# Nanobody mutations against a Flavobacteriaceae hexapeptide transferase

The target is Transferase hexapeptide (Six repeat-containing protein), from Flavobacteriaceae.

Target sequence: MISKVRETLWHIISAYKIFVMNKIYGMHVDPSAKVSFKAKLDKSINPKGIYIGKYSRVLYQSVILAHDYSRALKVDTIIKNNCIIGIRAIIMPGITVHEHSVVASGSVVTKDVPPHCIVAGNPARVVKEGISVSNEGQIIR

Starting nanobody, numbered sequentially along the chain: DVQLVESGGGLVQPGGSLRLSCAASESISSDDPMAWYRQGPGEQRELVAVITSDGDTYYADSVKGRFTISRDNAKNMVYLLMSNLRPEDTAVYYCNRYGREPWGQGTQVTVSS

Backbone model:
Amino acid sequence: MISKVRETLWHIISAYKIFVMNKIYGMHVDPSAKVSFKAKLDKSINPKGIYIGKYSRVLYQSVILAHDYSRALKVDTIIKNNCIIGIRAIIMPGITVHEHSVVASGSVVTKDVPPHCIVAGNPARVVKEGISVSNEGQIIR
Amino acid sequence: DVQLVESGGGLVQPGGSLRLSCAASESISSDDPMAWYRQGPGEQRELVAVITSDGDTYYADSVKGRFTISRDNAKNMVYLLMSNLRPEDTAVYYCNRYGREPWGQGTQVTVSS
């Protein structure tokens, strides 16, 4: 009973956060995505360039950038469906993380990520192919 | 296991086009991502393109804008349309379900004047 009340409150808070990201900042975050309150998104310069697909998870202190200050560019940074952006991972501006892919914790992504893979490192490289991510955020093979 | 047979390779001049085909021996699950890989002389096999069940596509930087992957699930076919070919594209091309083994024999593409 108490866990059901807590779960309901979490859904309400999560829905409100996504509403703020989309309506206030102009981001494109699917309602089924789970974005950590501590994730750092490009809120001030180009929030309209941030896309987060269905069932994707953006974890604690990860960074998603949608502007390249050194080149004076505003770009789209796209996280497609069923992705996991790991703890403290950095997604560089203009990157597409294709569906069902996992960016390992602490990775720095400088090139597009193929679908159905795990990337790791700085710069990130494919370390596993042929995986999928369930709607619940679990890696399945 | 599903057997995949590549075809459509050949000799072509630089700047030319070629369409590779990949025929499956039995129905491929609509949920399986399909990929083309290539292996040049003395090189390791590298990923060229991936197409997912929803039609999302990925291309290696070296072929972006020149190659197009597609699939026809009704015919159990996967295609790679290669345009503006360069000598560096010379390789044996393999089709496979992404991340799976074993590999087929591949189809040779040679780009030479």

All structures and binding effects here are model predictions, so experiments might show something different.

## T52S/Y58H

Q: Is the T52S/Y58H variant predicted to lose affinity for the target?

A: Yes, far more weakly binding is how it is modelled, compared with the starting design, our baseline. Both positions lie in the binder's CDR2 loop. Thr52 hydrogen-bonds to target Glu99 and touches Pro115, while Tyr58 rests against target His98 and the loop from Asp112 to Pro115. Histidine may cover that surface poorly, but the variant has no reliable placement to check.

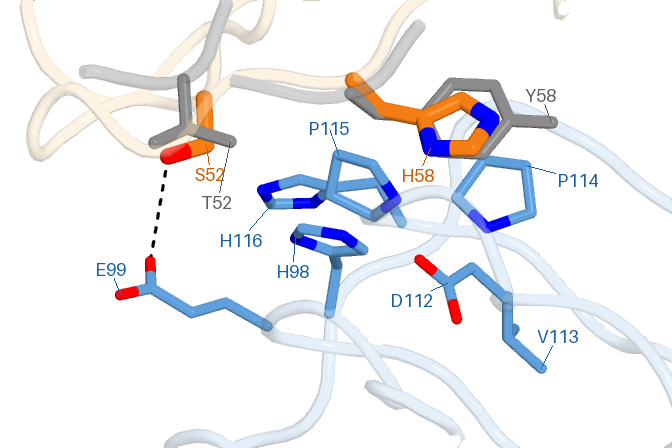
T52S/Y58H near target Glu99 and Pro115, with old side chains gray, new ones orange and target residues blue. Here and below, any dashes link polar atoms that lie close in one sampled model; the text follows the consensus of the predictions, so the two can differ.

## Y58R/Y98H

Q: Put plainly, is Y58R/Y98H expected to help or harm binding?

A: It harms predicted binding severely and leaves the binder's position uncertain. Binder Tyr98, in CDR3, normally lies against target His116 and Glu129. Swapping both tyrosines for more polar residues may sacrifice too much packing.

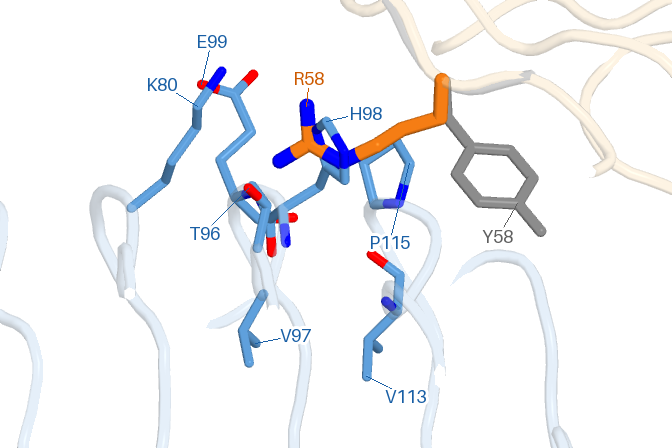
Y58R, overlaid on the baseline pose, near target His98, Val113 and Pro115.

## V50Y/Y58L

Q: Does V50Y/Y58L improve predicted recognition of the target?

A: No, modelled recognition is far worse, with no convincing complex. Binder Val50, in CDR2, shares target Pro115 with Tyr58. A bulky tyrosine at 50 could crowd the proline, while leucine at 58 lacks a flat face to lay against it.

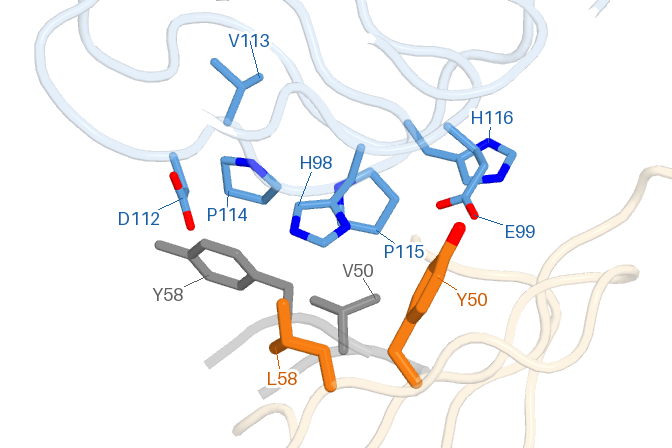
V50Y/Y58L near target His98, Pro114 and Pro115.

## T57S/Y58W

Q: Does the T57S/Y58W variant lose affinity in the model?

A: Yes, predicted affinity falls sharply, and the pose is unreliable. Binder Thr57, in CDR2, only grazes target His98, and tryptophan keeps an aromatic ring at 58. The old contacts do not explain so large a loss.

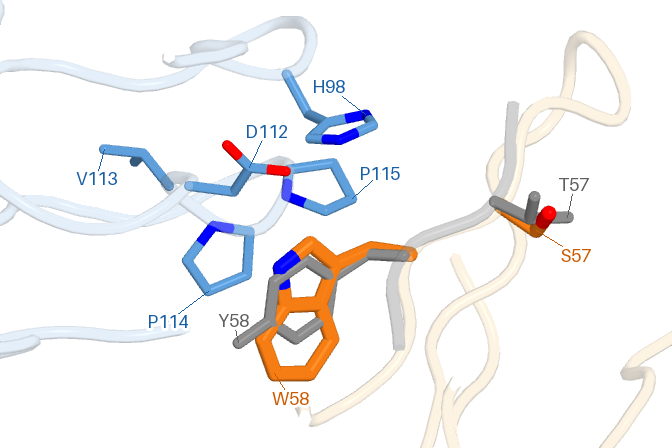
T57S/Y58W near target His98 and the Asp112 to Pro115 loop.

## Y58I/Y98R

Q: Is Y58I/Y98R a predicted help or harm to binding?

A: A major harm, with no trustworthy fit predicted. Arginine at binder position 98 could in principle pair with target Glu129, but the variant gives up the rings that meet target Pro115 and His116.

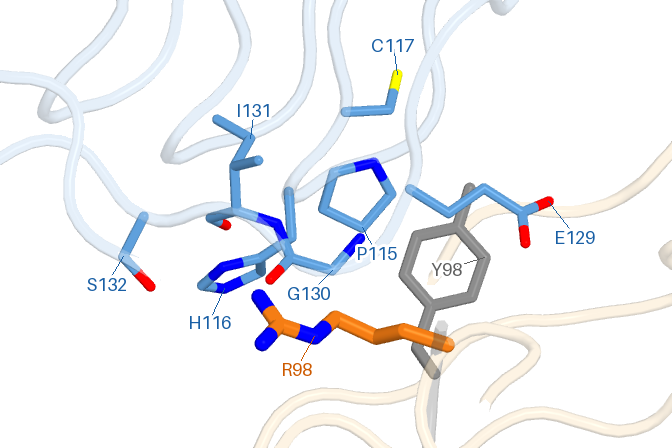
Y98R, overlaid on the baseline pose, near target His116 and Glu129.

## T57Q/Y98F

Q: Is T57Q/Y98F expected to improve recognition?

A: No, predicted recognition worsens greatly, and the binder finds no clear placement. Glutamine lengthens the side chain beside target His98, while phenylalanine removes only the hydroxyl from the ring beside target His116. This pair alone cannot tell us which change matters.

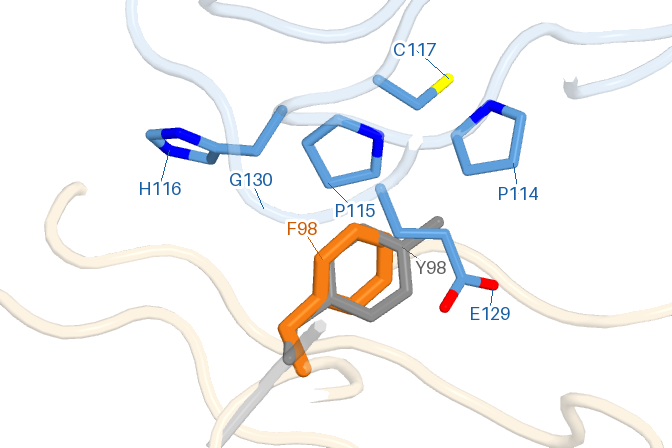
Y98F, overlaid on the baseline pose, near target His116, Cys117 and Glu129.

## P33S/G99D

Q: Would P33S/G99D be expected to lose affinity?

A: Yes, the computed loss is large and the pose doubtful. Binder Pro33, in CDR1, leans on target His116, and binder Gly99, in CDR3, brushes target Glu129 and Gly130. Serine gives up proline's rigidity, and aspartate may be repelled by Glu129.

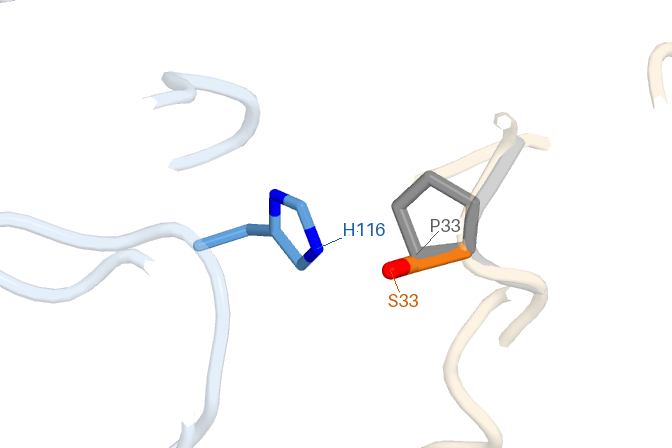
P33S, overlaid on the baseline pose, beside target His116.

## V50T/Y58W

Q: In plain terms, does V50T/Y58W help or harm modelled binding?

A: It harms predicted binding badly, yielding no dependable complex. Threonine matches the shape of binder Val50 but would bring a hydroxyl toward the nonpolar ring of target Pro115. That may be costly, though the tryptophan's effect cannot be separated out.

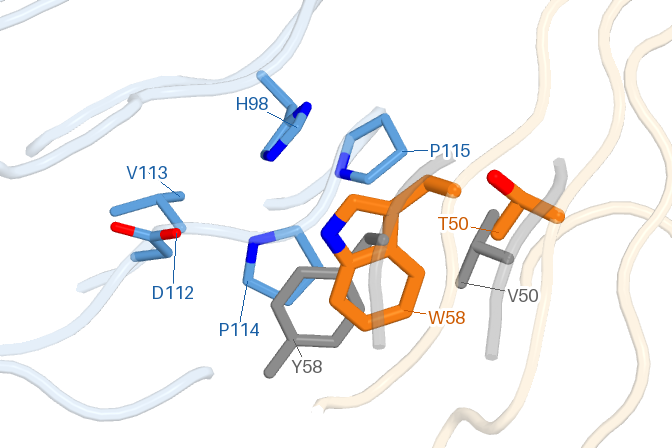
V50T/Y58W near target His98, Pro114 and Pro115.

## T52S/Y58W

Q: Does T52S/Y58W confer better recognition in the prediction?

A: Yes, predicted recognition improves, and this variant becomes the baseline. Binder Ser52 keeps threonine's hydrogen bond to target Glu99 and its contact with Pro115. Binder Trp58 lies against target His98, Asp112, Pro114 and Pro115, dropping Val113 but adding a hydrogen bond to the Asp112 backbone.

Elsewhere, binder Asp56 gains a hydrogen bond to the target Glu99 backbone, and the binder Thr57 backbone gains one to target His98. Binder Tyr98 reaches target Cys117, while framework Leu47 leaves target Pro114.

With Ser52 present, tryptophan does far better than histidine at 58, plausibly because its larger ring covers more surface. Yet Y58W fares poorly alongside T57S or V50T, so its value seems to depend on its neighbors.

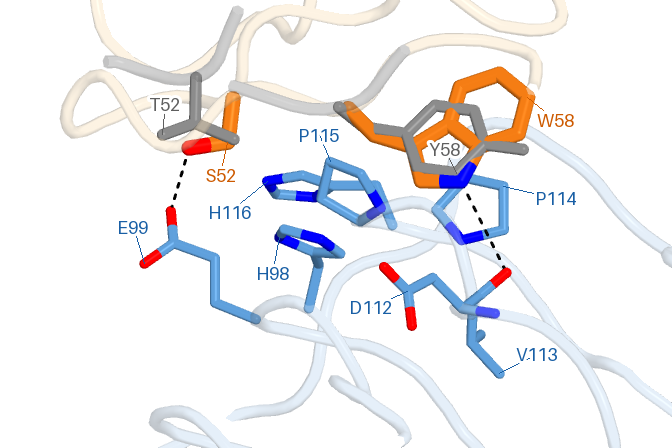
T52S/Y58W near target His98, Glu99, Asp112 and Pro115.

## D56G/G99E

Q: Is affinity predicted to fall with D56G/G99E?

A: Yes, it is modelled far below the new baseline, without a credible pose. Binder Asp56, in CDR2, forms a salt bridge with target Lys80 and hydrogen-bonds to target His98 and the Glu99 backbone. Glycine has no side chain to offer them, and the added glutamate may repel target Glu129.

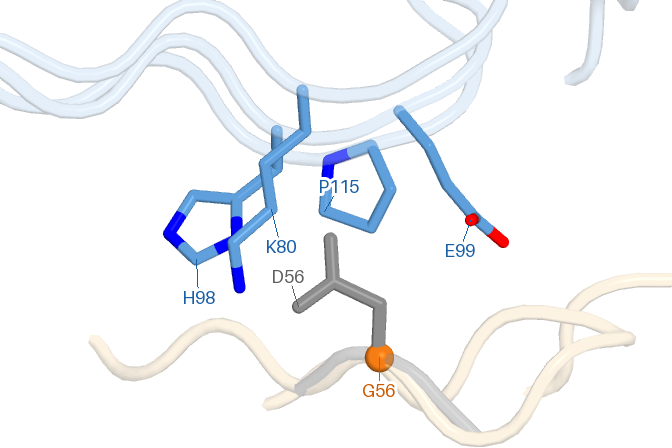
D56G, overlaid on the baseline pose, near target Lys80, His98 and Glu99.

## D56S/Y98L

Q: Simply put, is D56S/Y98L predicted to help or harm binding?

A: It does heavy harm in the model, and the fit is unresolved. Serine can hydrogen-bond but cannot form a salt bridge with target Lys80. Leucine, meanwhile, removes the flat ring that meets target His116, Cys117 and Glu129.

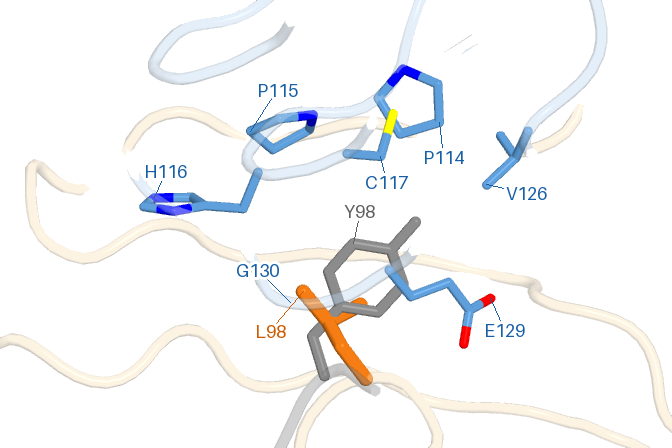
Y98L, overlaid on the baseline pose, near target His116, Cys117 and Glu129.

## P33I/W58F

Q: Does modelled recognition improve with P33I/W58F?

A: No, it is predicted to be much worse, with an uncertain pose. Isoleucine may reshape CDR1 beside target His116. Phenylalanine is smaller than tryptophan and cannot hydrogen-bond to the target Asp112 backbone. Both stay hydrophobic, which suggests that hydrophobicity alone is not enough.

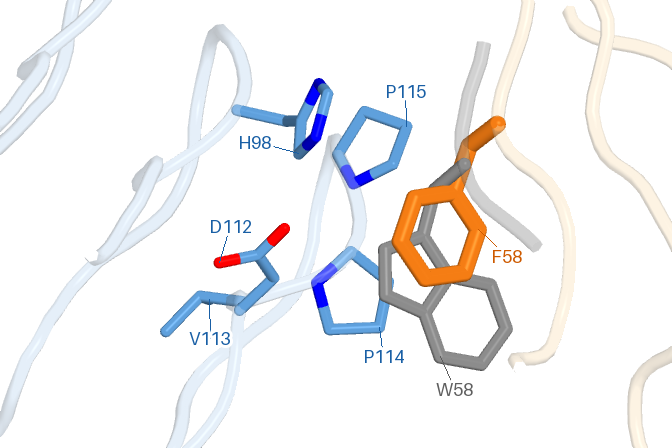
W58F near target Asp112, Pro114 and Pro115.

## P33T/D56H

Q: Does the P33T/D56H variant lose predicted affinity?

A: Yes, the modelled drop is steep, and no firm placement emerges. Threonine replaces the proline ring against target His116, and histidine removes the negative charge facing target Lys80. Either could be responsible.

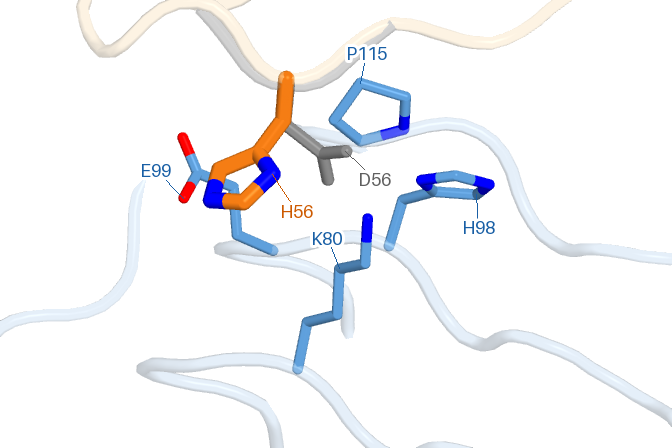
D56H, overlaid on the baseline pose, near target Lys80 and His98.

## S53P/W58R

Q: Is S53P/W58R expected to help binding, or harm it?

A: Predicted binding suffers greatly, and the complex is poorly defined. Binder Ser53 only skims target Glu99 and His116, but proline could distort CDR2. Arginine also trades a broad ring for a flexible, charged chain beside target Pro114 and Pro115.

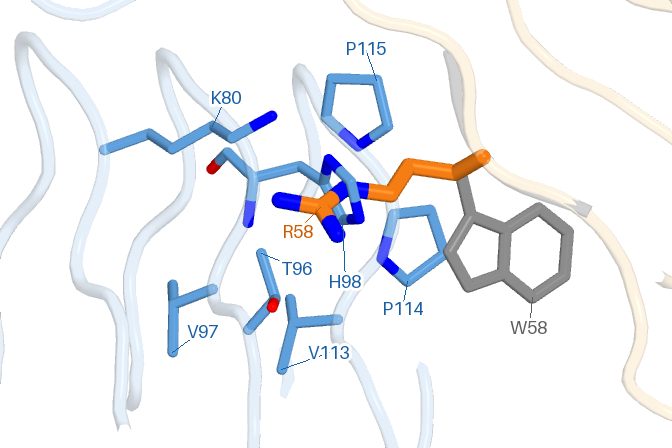
W58R, overlaid on the baseline pose, near target His98, Pro114 and Pro115.

## D54N/Y98F

Q: Is recognition predicted to improve with D54N/Y98F?

A: Yes, modelled recognition improves, making this the new baseline. Binder Asp54, in CDR2, holds a negative charge close to target Glu99. Neutral Asn54 keeps the contact and hydrogen-bonds to that glutamate, probably turning repulsion into attraction.

Binder Phe98 retains target His116, Cys117 and Glu129 and adds Gly130, while framework Tyr37 now packs against Glu129. Neither mutation is tested alone, but Y98F is evidently tolerated here, despite its poor showing with T57Q.

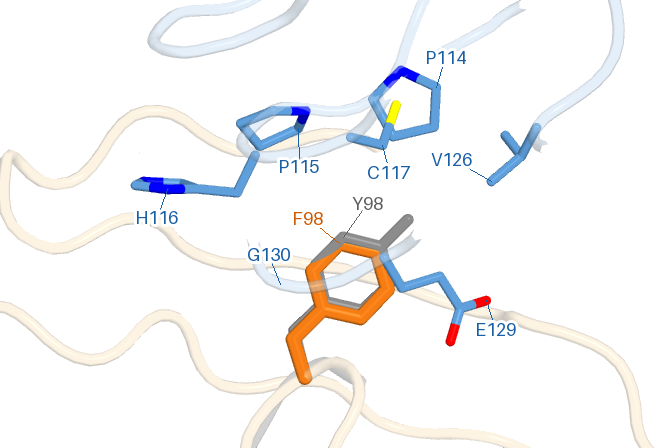
Y98F near target His116, Cys117, Glu129 and Gly130.

## S52E/F98L

Q: Does the model have S52E/F98L losing affinity?

A: Yes, predicted affinity lands far below the baseline, with no secure pose. Binder Ser52 hydrogen-bonds to target Glu99, which a glutamate would probably repel. Leucine again takes away the ring beside target His116.

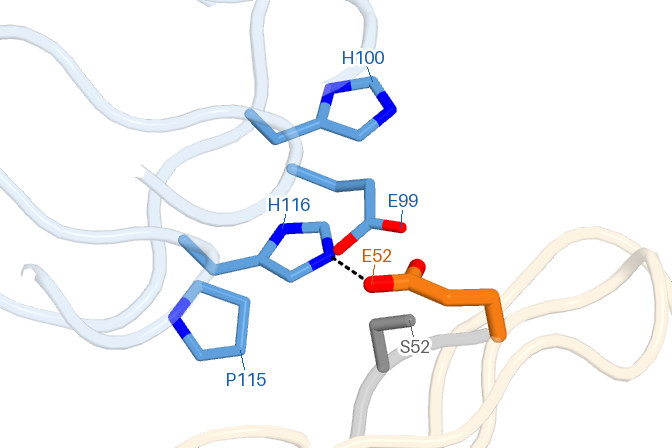
S52E near target Glu99, Pro115 and His116.

## D56Y/R100E

Q: Plainly, does D56Y/R100E help or harm predicted binding?

A: It harms computed binding severely, leaving the placement in doubt. Binder Arg100, in CDR3, sits near the like charge of target Arg141, so glutamate looks attractive there. However, tyrosine at 56 forfeits the salt bridge with target Lys80, which may outweigh any benefit.

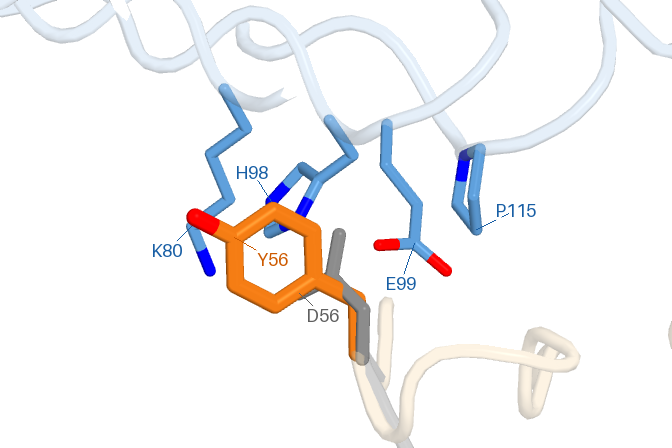
D56Y, overlaid on the baseline pose, near target Lys80, His98 and Glu99.

## What this target wants from a binder

The best design carries T52S/D54N/Y58W/Y98F. It is predicted to bind far better than the start, with a confidently modelled interface.

Final sequence: DVQLVESGGGLVQPGGSLRLSCAASESISSDDPMAWYRQGPGEQRELVAVISSNGDTWYADSVKGRFTISRDNAKNMVYLLMSNLRPEDTAVYYCNRFGREPWGQGTQVTVSS

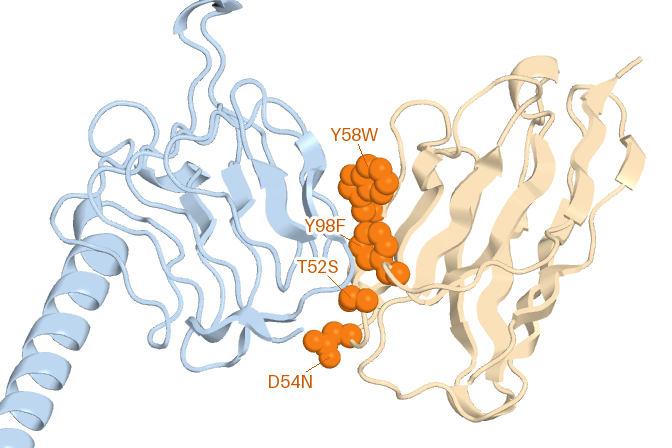
The final complex, with the target pale blue, the binder pale orange and the changed side chains as orange spheres.

The predictions favor aromatic side chains at two binder positions: tryptophan at 58, against target His98, Pro114 and Pro115, and phenylalanine or tyrosine at 98, against target His116, Cys117 and Glu129. Trp58's hydrogen bond to the Asp112 backbone is absent from the final model, so its packing may matter more.

Facing target Glu99, they favor small, neutral hydrogen-bond donors, as in binder Ser52 and Asn54. Binder Asp56 is best kept negative for target Lys80, despite its own closeness to Glu99. The final interface also keeps binder Pro33 on target His116, Val50 on Pro115, Tyr37 hydrogen-bonded to Glu129 and framework Lys64 in a salt bridge with Asp112.

The predictions discourage adding acids near target Glu99 or Glu129, giving up the aromatic rings, and replacing binder Pro33, Val50 or Asp56. Because every variant pairs mutations, and the poorer ones lack reliable poses, these cautions about single positions remain inferences.